Substitutions in a minibinder against a Bet v I/Major latex protein domain

A helical tyrosine of the target presents its aromatic ring to the binder, with leucines and acidic side chains nearby. The target is a Bet v I/Major latex protein domain-containing protein from the 50 kb inversion clade, and the binder is a 64-residue minibinder.

Target sequence: MALTGKLSVEVTLQTPAAKYFNIFITQFHKFQNICERIHEAKMHEGDNWHVPHSVKNWTLIVDGKPIKLKEKIEAIDKENKSVTYNFFDGDISKNYKVFKVFLQVFEKSDGGASIKFTIEYEKISENVEAPYGFLEFFEKSAKDIDSHLLKA

Starting binder: SFNIDEWMESDDLADVLEFKRYLVRVYIRTGGRPFAYSFKNNEGKEYTLKEAIDILKDYLKKNQ

Here is the predicted structure of the unmutated complex.
Amino acid sequence: MALTGKLSVEVTLQTPAAKYFNIFITQFHKFQNICERIHEAKMHEGDNWHVPHSVKNWTLIVDGKPIKLKEKIEAIDKENKSVTYNFFDGDISKNYKVFKVFLQVFEKSDGGASIKFTIEYEKISENVEAPYGFLEFFEKSAKDIDSHLLKA
Amino acid sequence: SFNIDEWMESDDLADVLEFKRYLVRVYIRTGGRPFAYSFKNNEGKEYTLKEAIDILKDYLKKNQ
């Protein structure tokens, strides 16, 4: 069994792609007020939520349990509407040596949008299960964000 | 949503079994009523969590 792997989930959105992507690069600090599965988000190092190298602390609900982790932005690509994050420390490091999350927002031909989350991971041992629970977390949170934007 | 056909195209049956076992744990934890676990095939047909588990069980049986 391989220690490295990749998993993806894609979520259909009603919010237009540009508006949806924009919330990730301008209002990331508000997600704890928008998403049912995000219980806490706090700056750990730095003062800007939307730049590489600033480190954030998160408390998330994954598979019905609270978990704690640190996150930093590795890259933002505004032209392609994508962001790469590193998740590390806390409950991540108990199971994964590497945990990268890539998201990208797409315009759909019917005028709608979608967001695809891809997790690239390296397990600390072969006994670690792939991070299926994080995909469910991303899907739920993406839907919460879409609902929020549709009310505004 | 998860694309169930992508799992049934996998050559790594150990990964398919791991995923199916994960889904069974979700089913037990939620009493069969998960909010955010949605499944589709390549044609966009949607499946419940129970149906997805049954599809993966049948796939594993036919390929072992």

All structures and substitution effects here are inferred by computation, not measured. Each variant alters the best design so far, initially the starting binder.

1. What does R to Y at position 25, in the binder's second helix, do? Prediction: It is highly damaging. R25 forms a salt bridge with target E129, whereas the variant cannot be reliably placed on the target. Tyrosine is neutral, so the lost charge pairing is a likely cause.

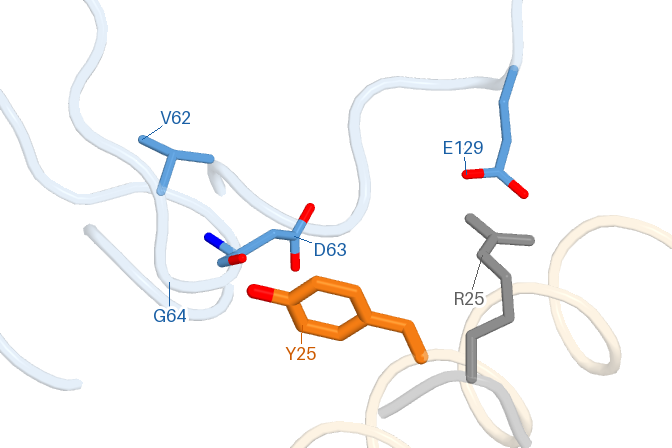
R to Y at position 25 is overlaid on the earlier pose, with the old side chain gray, the new one orange, and target V62, D63, G64 and E129 blue. These views use one predicted model apiece and draw its polar contacts as dashes; the description keeps to bonds found in a majority of the models.

2. How do S to M at position 1 and R to N at position 29 fare together? Prediction: The variant badly underperforms in silico. Binder S1 makes a backbone hydrogen bond with target E10, and R29, in the second helix, a salt bridge with target D63. No dependable arrangement remains afterwards. Methionine keeps the backbone groups while asparagine loses the charge, which points to position 29 without isolating it.

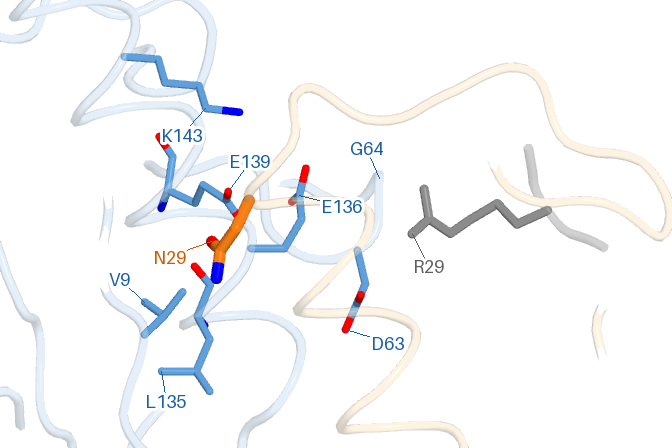
R to N at position 29 is overlaid on the earlier pose, with target D63, G64 and E136.

3. What follows from F to R at position 2 with F to G at position 19? Prediction: Predicted affinity decreases sharply. F2, in the binder's opening loop, rests on target L135, and F19, in the second helix, on target Y132. The variant's position is uncertain, plausibly because two hydrophobic contacts are disrupted at once.

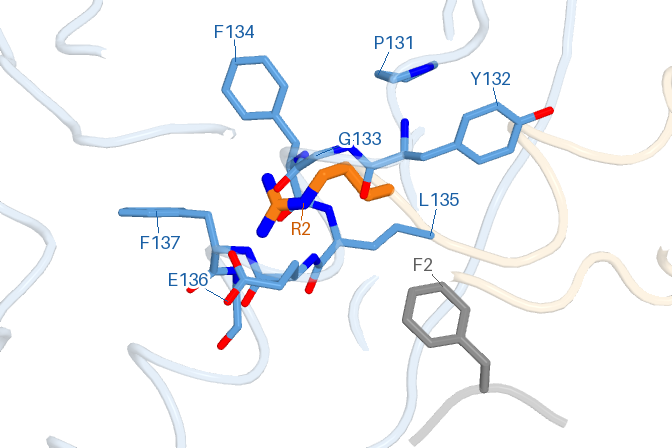
F to R at position 2 is overlaid on the earlier pose, with target Y132, L135 and E136.

4. What is the effect of Y to L at position 37, in a binder loop? Prediction: Predicted affinity increases, and L37 is carried forward. Tyrosine lies against target E136 alone, while leucine also reaches V9 and L135, suggesting a better fit to that hydrophobic patch. Binder E18 gains a salt bridge with target K123, and the backbone of binder A36 a hydrogen bond to target E136.

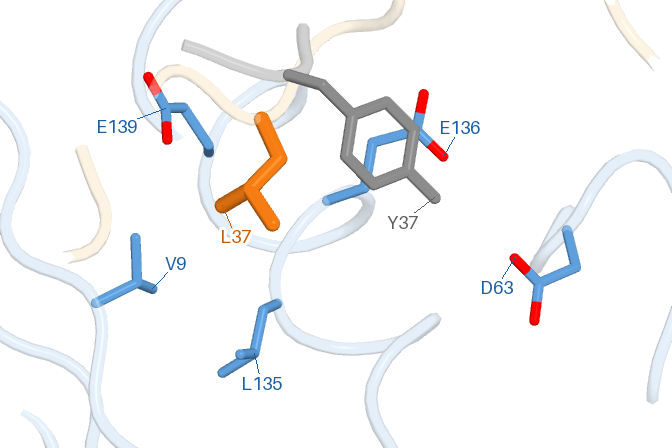
Y to L at position 37 is shown with target V9, L135 and E136.

5. In the same loop, what about F to V at position 35 with A to P at position 36? Prediction: The predicted effect is strongly negative. Valine loses the ring's contact with target E136. Proline, which has no amide hydrogen, trades a backbone hydrogen bond to target E136 for one to K143. Binder R29 gains a salt bridge with target E136, but binder S1, E18 and Y22 lose polar links to target E139, K123 and D63, respectively. Either substitution could be responsible.

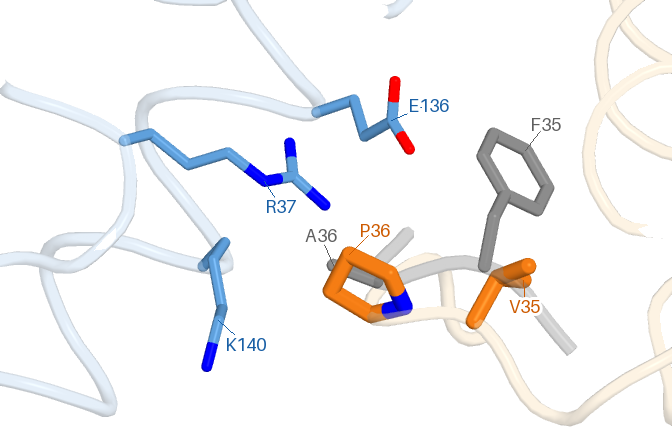
F to V at position 35 and A to P at position 36 are shown with target R37, E136 and K140.

6. How does F to T at position 35 fare alone? Prediction: It underperforms in silico. Threonine does not keep the ring's contact with target E136, and binder A36 loses its hydrogen bond to that residue. Binder Y22 also loses contact with target E129 and a hydrogen bond to G133, suggesting that the disturbance spreads beyond the loop.

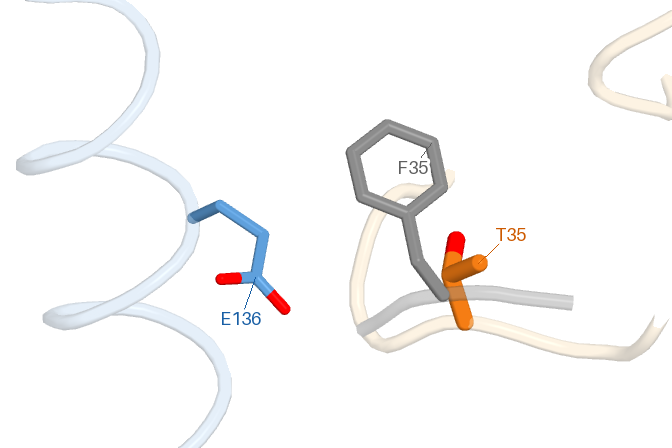
F to T at position 35 is shown with target E136.

7. What happens with F to Y at both positions 19 and 35? Prediction: Predicted affinity is much lower. The phenylalanines meet target Y132 and E136, respectively, but the variant yields no trustworthy complex. An added hydroxyl may be hard to accommodate, though at which position is unresolved.

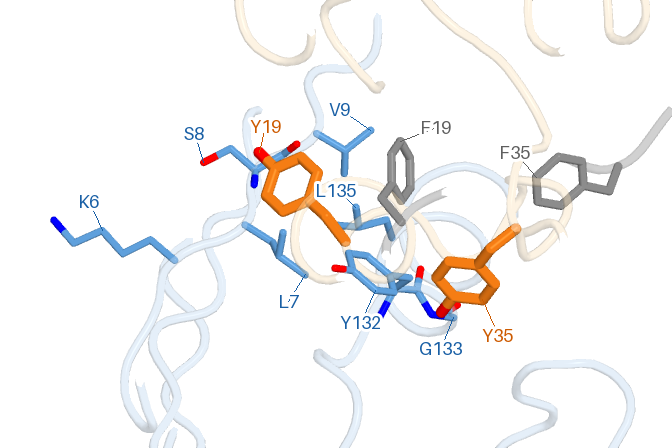
F to Y at positions 19 and 35 is overlaid on the earlier pose, with target L7, Y132 and L135.

8. What does F to L at position 35 do? Prediction: The predicted effect is negative. Leucine fails to hold the contact with target E136, so hydrophobicity alone seems insufficient here. Binder A36 gains a backbone hydrogen bond to target K143, but binder Y22 loses packing against target D63 and E129 and its hydrogen bond to G133.

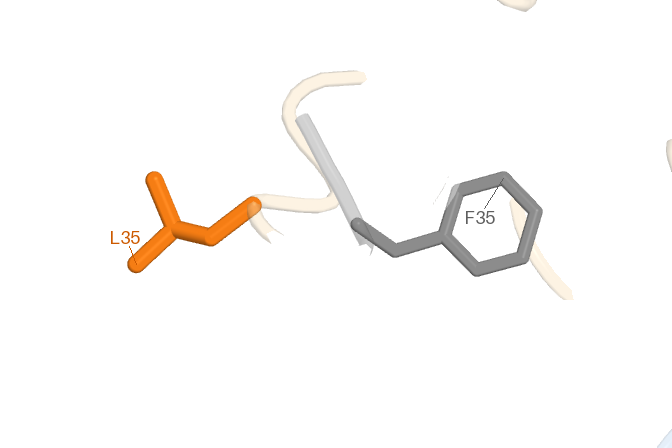
F to L at position 35 is shown with the old binder overlaid on the new pose and no target residue close enough to draw.

9. How does D to H at position 11, in a binder loop, compare? Prediction: It outperforms the best design so far in silico, and H11 is kept. Aspartate has no stable partner, histidine only grazes target K6, and binder W7 loosens against target L7. These contacts do not explain the gain.

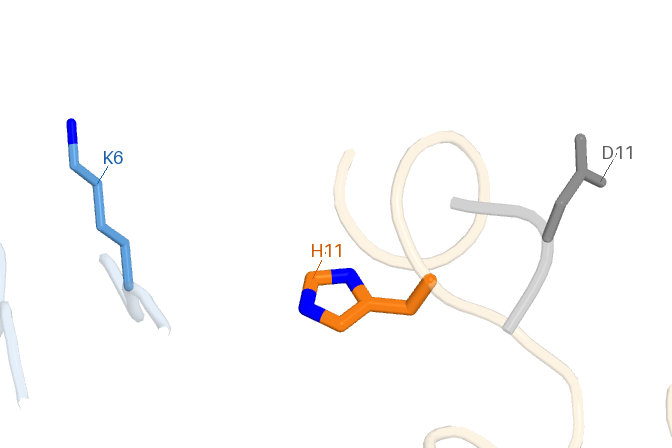
D to H at position 11 is shown near target K6, with the old binder overlaid on the new pose.

10. What comes of Y to R at position 22 with R to Y at position 29? Prediction: The pair is predicted to be severely damaging. From the second helix, binder Y22 lies against target D63, E129, Y132 and G133, hydrogen bonding to D63 and the G133 backbone, while binder R29 pairs with D63. After the swap there is no reliable placement. Net charge is unchanged, so the location of ring and charge probably matters.

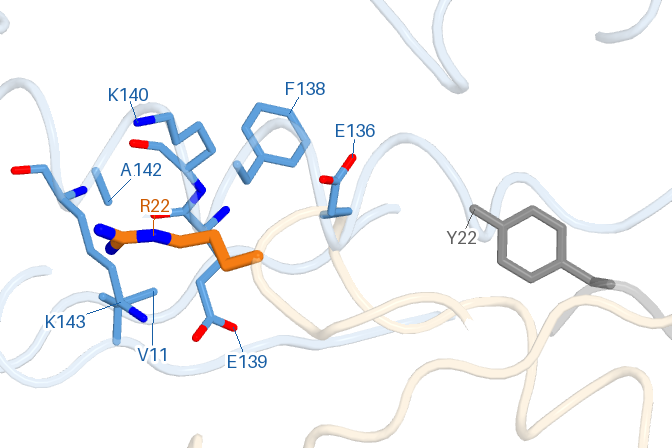
Y to R at position 22 is overlaid on the earlier pose, with target E136, E139 and K140.

11. What about W to F at position 7 with A to G at position 36? Prediction: Predicted affinity is higher, and both substitutions are carried forward. In the first helix, phenylalanine settles against target L7 and Y132, which tryptophan only brushes. Glycine gives up packing against target E136 and K140 but keeps the backbone hydrogen bond to E136. Binder H11 gains a hydrogen bond to the backbone of target K6. A better-fitting ring, a more flexible loop or both may contribute.

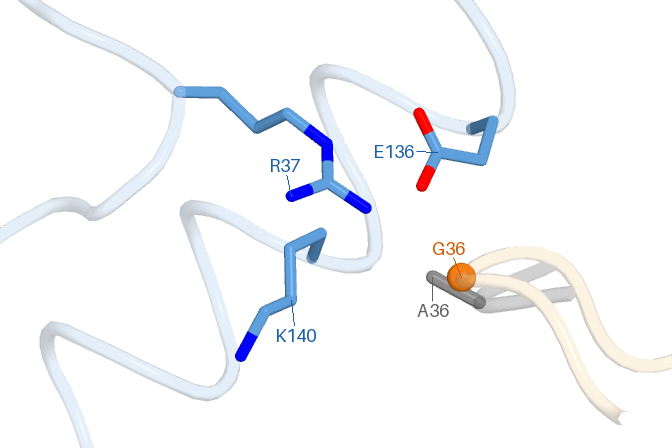
A to G at position 36 is shown with target R37, E136 and K140.

12. How do G to A at position 36 and L to Y at position 37 fare? Prediction: Predicted affinity decreases. Alanine touches target K140 but lacks glycine's hydrogen bond to E136. Tyrosine retains contact with target L135 and E136 and adds a hydrogen bond to the Y132 backbone. The result agrees with the earlier preference for leucine, although the two effects are not separated.

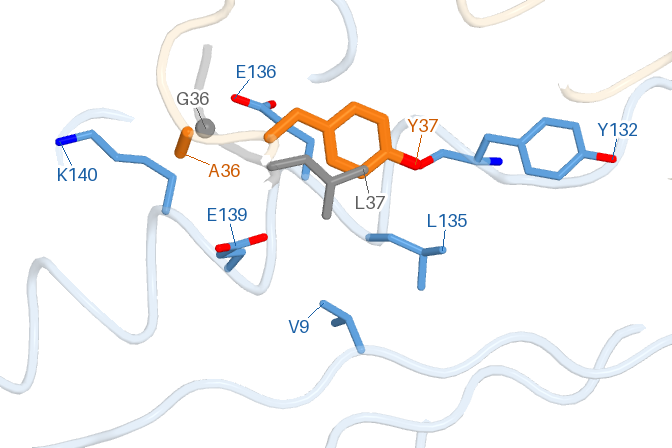
G to A at position 36 and L to Y at position 37 are shown with target Y132, L135, E136 and K140.

13. What is the effect of F to K at position 19? Prediction: The variant underperforms greatly in silico. Binder F19 sits against target Y132, and with lysine no convincing complex emerges. A flexible, charged chain is probably a poor replacement for contact between two rings.

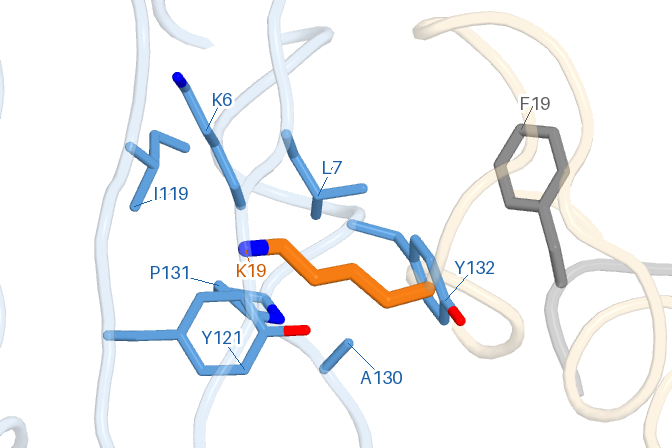
F to K at position 19 is overlaid on the earlier pose, with target L7, P131 and Y132.

14. What does S to E at position 38, a loop residue, do? Prediction: It is predicted to be tolerated, with no clear gain, so S38 stays. The backbone hydrogen bond to target E139 persists, but serine's side-chain bond is lost. Glutamate forms a salt bridge with target K143 while bringing its negative charge near E139, and these effects may cancel.

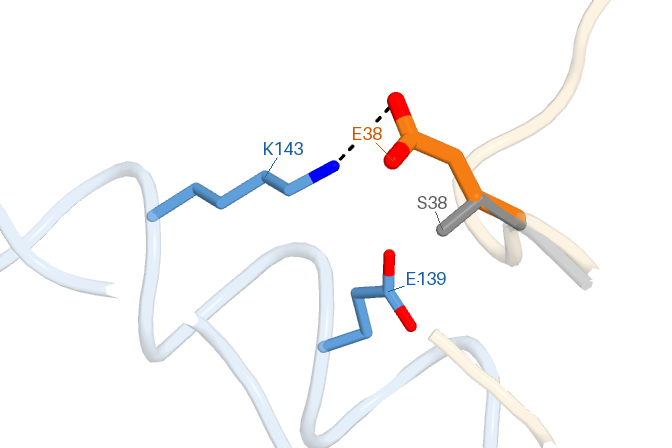
S to E at position 38 is shown with target E139 and K143.

15. What follows from L to N at position 37? Prediction: Predicted affinity is far lower. Asparagine keeps contact with target E136 but loses L135, probably because a polar amide suits that hydrophobic surface poorly. Binder G36 also loses its hydrogen bond to target E136, while binder A14 picks up a contact with target M1.

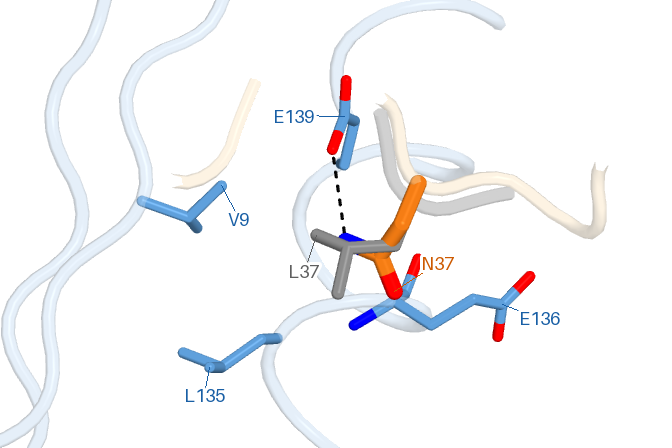
L to N at position 37 is shown with target V9, L135 and E136.

16. How does F to N at position 35 compare? Prediction: Predicted affinity is about the same, and F35 stays. Asparagine only skims target E136, where the ring rests, so an aromatic residue is not essential in this design. The contacts do not clearly explain why threonine and leucine fare worse, though those variants lack the substitutions at positions 7, 11 and 36.

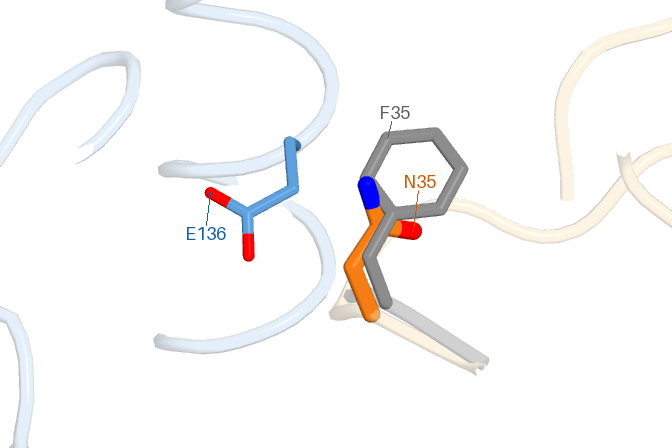
F to N at position 35 is shown with target E136.

17. What happens with F to V at position 19? Prediction: The predicted effect is strongly negative. The contact with target Y132 disappears and the binder shifts. Binder H11 and Y22 lose their hydrogen bonds to target K6 and G133, and Y22 parts from target E129. Valine, though hydrophobic, seems too short to replace the ring.

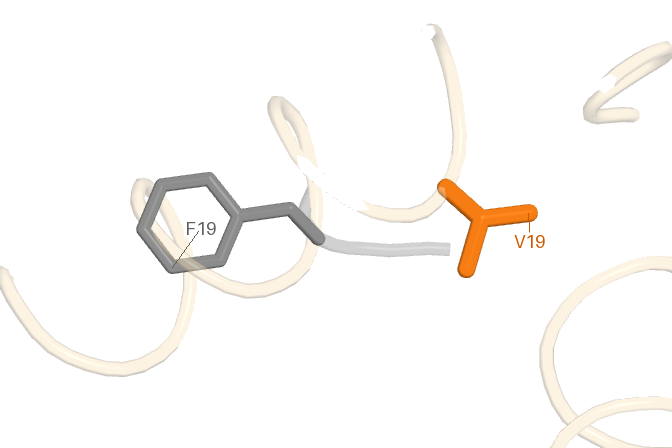
F to V at position 19 is shown with the old binder overlaid on the new pose and no target residue close enough to draw.

18. What about S to N at position 38? Prediction: The predicted effect is neutral, and S38 is retained. Like serine, asparagine hydrogen bonds to target E139 through both backbone and side chain, which likely explains the tie.

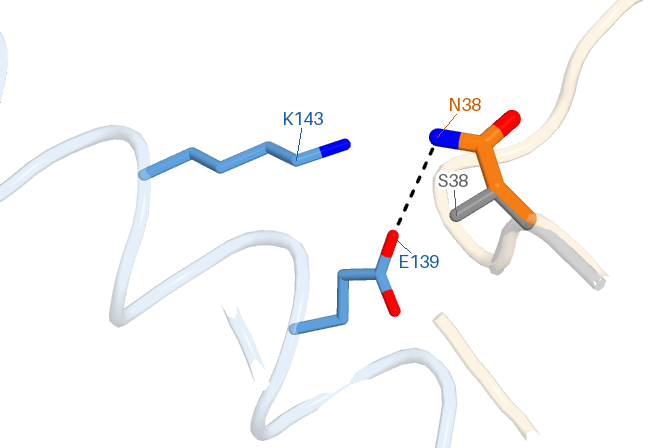
S to N at position 38 is shown with target E139 and K143.

19. What comes of H to D at position 11 with L to H at position 37? Prediction: Predicted affinity decreases steeply. Binder H11 bonds to the backbone of target K6, and binder L37 covers target L135 and E136, but the variant cannot be positioned with confidence. Losing that bond, placing a polar ring on the hydrophobic patch, or both may be responsible.

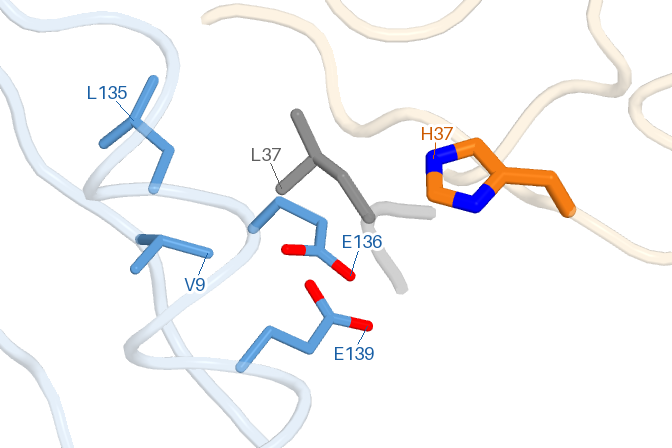
L to H at position 37 is overlaid on the earlier pose, with target V9, L135 and E136.

The best design overall is variant 11, which carries F7, H11, G36 and L37 and far outperforms the start in silico.

Final binder: SFNIDEFMESHDLADVLEFKRYLVRVYIRTGGRPFGLSFKNNEGKEYTLKEAIDILKDYLKKNQ

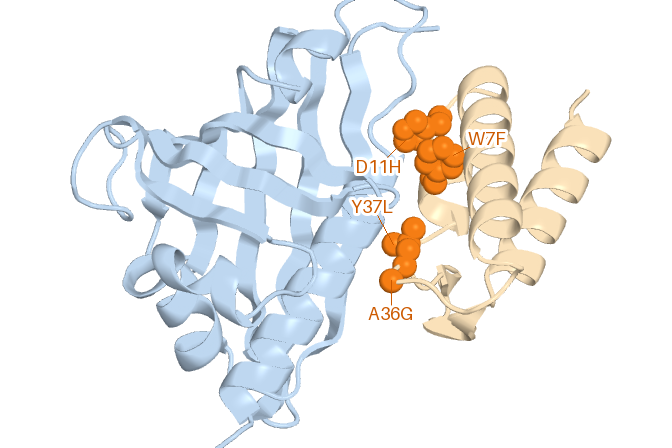
The final complex is shown with the target pale blue, the binder pale orange and the side chains that differ from the start as orange spheres.

The predictions favor a binder that covers target L7, Y132 and L135 with well-fitted hydrophobic side chains. The clearest cases are phenylalanine at position 19 and leucine at 37, accompanied by binder F2 and F7. They also favor arginine at 25, facing target E129. Binder Y22 and R29 engage target D63, although their value, like that of F2, F7 and G36, rests on paired substitutions. Histidine is preferred to aspartate at 11.

Position 38 accepts serine, asparagine or glutamate, all of which keep a backbone hydrogen bond to target E139, and position 35 accepts phenylalanine or asparagine. The predictions argue against a small or charged residue at 19, asparagine or tyrosine at 37, threonine or leucine at 35, and removing the arginines that face the target's acidic residues.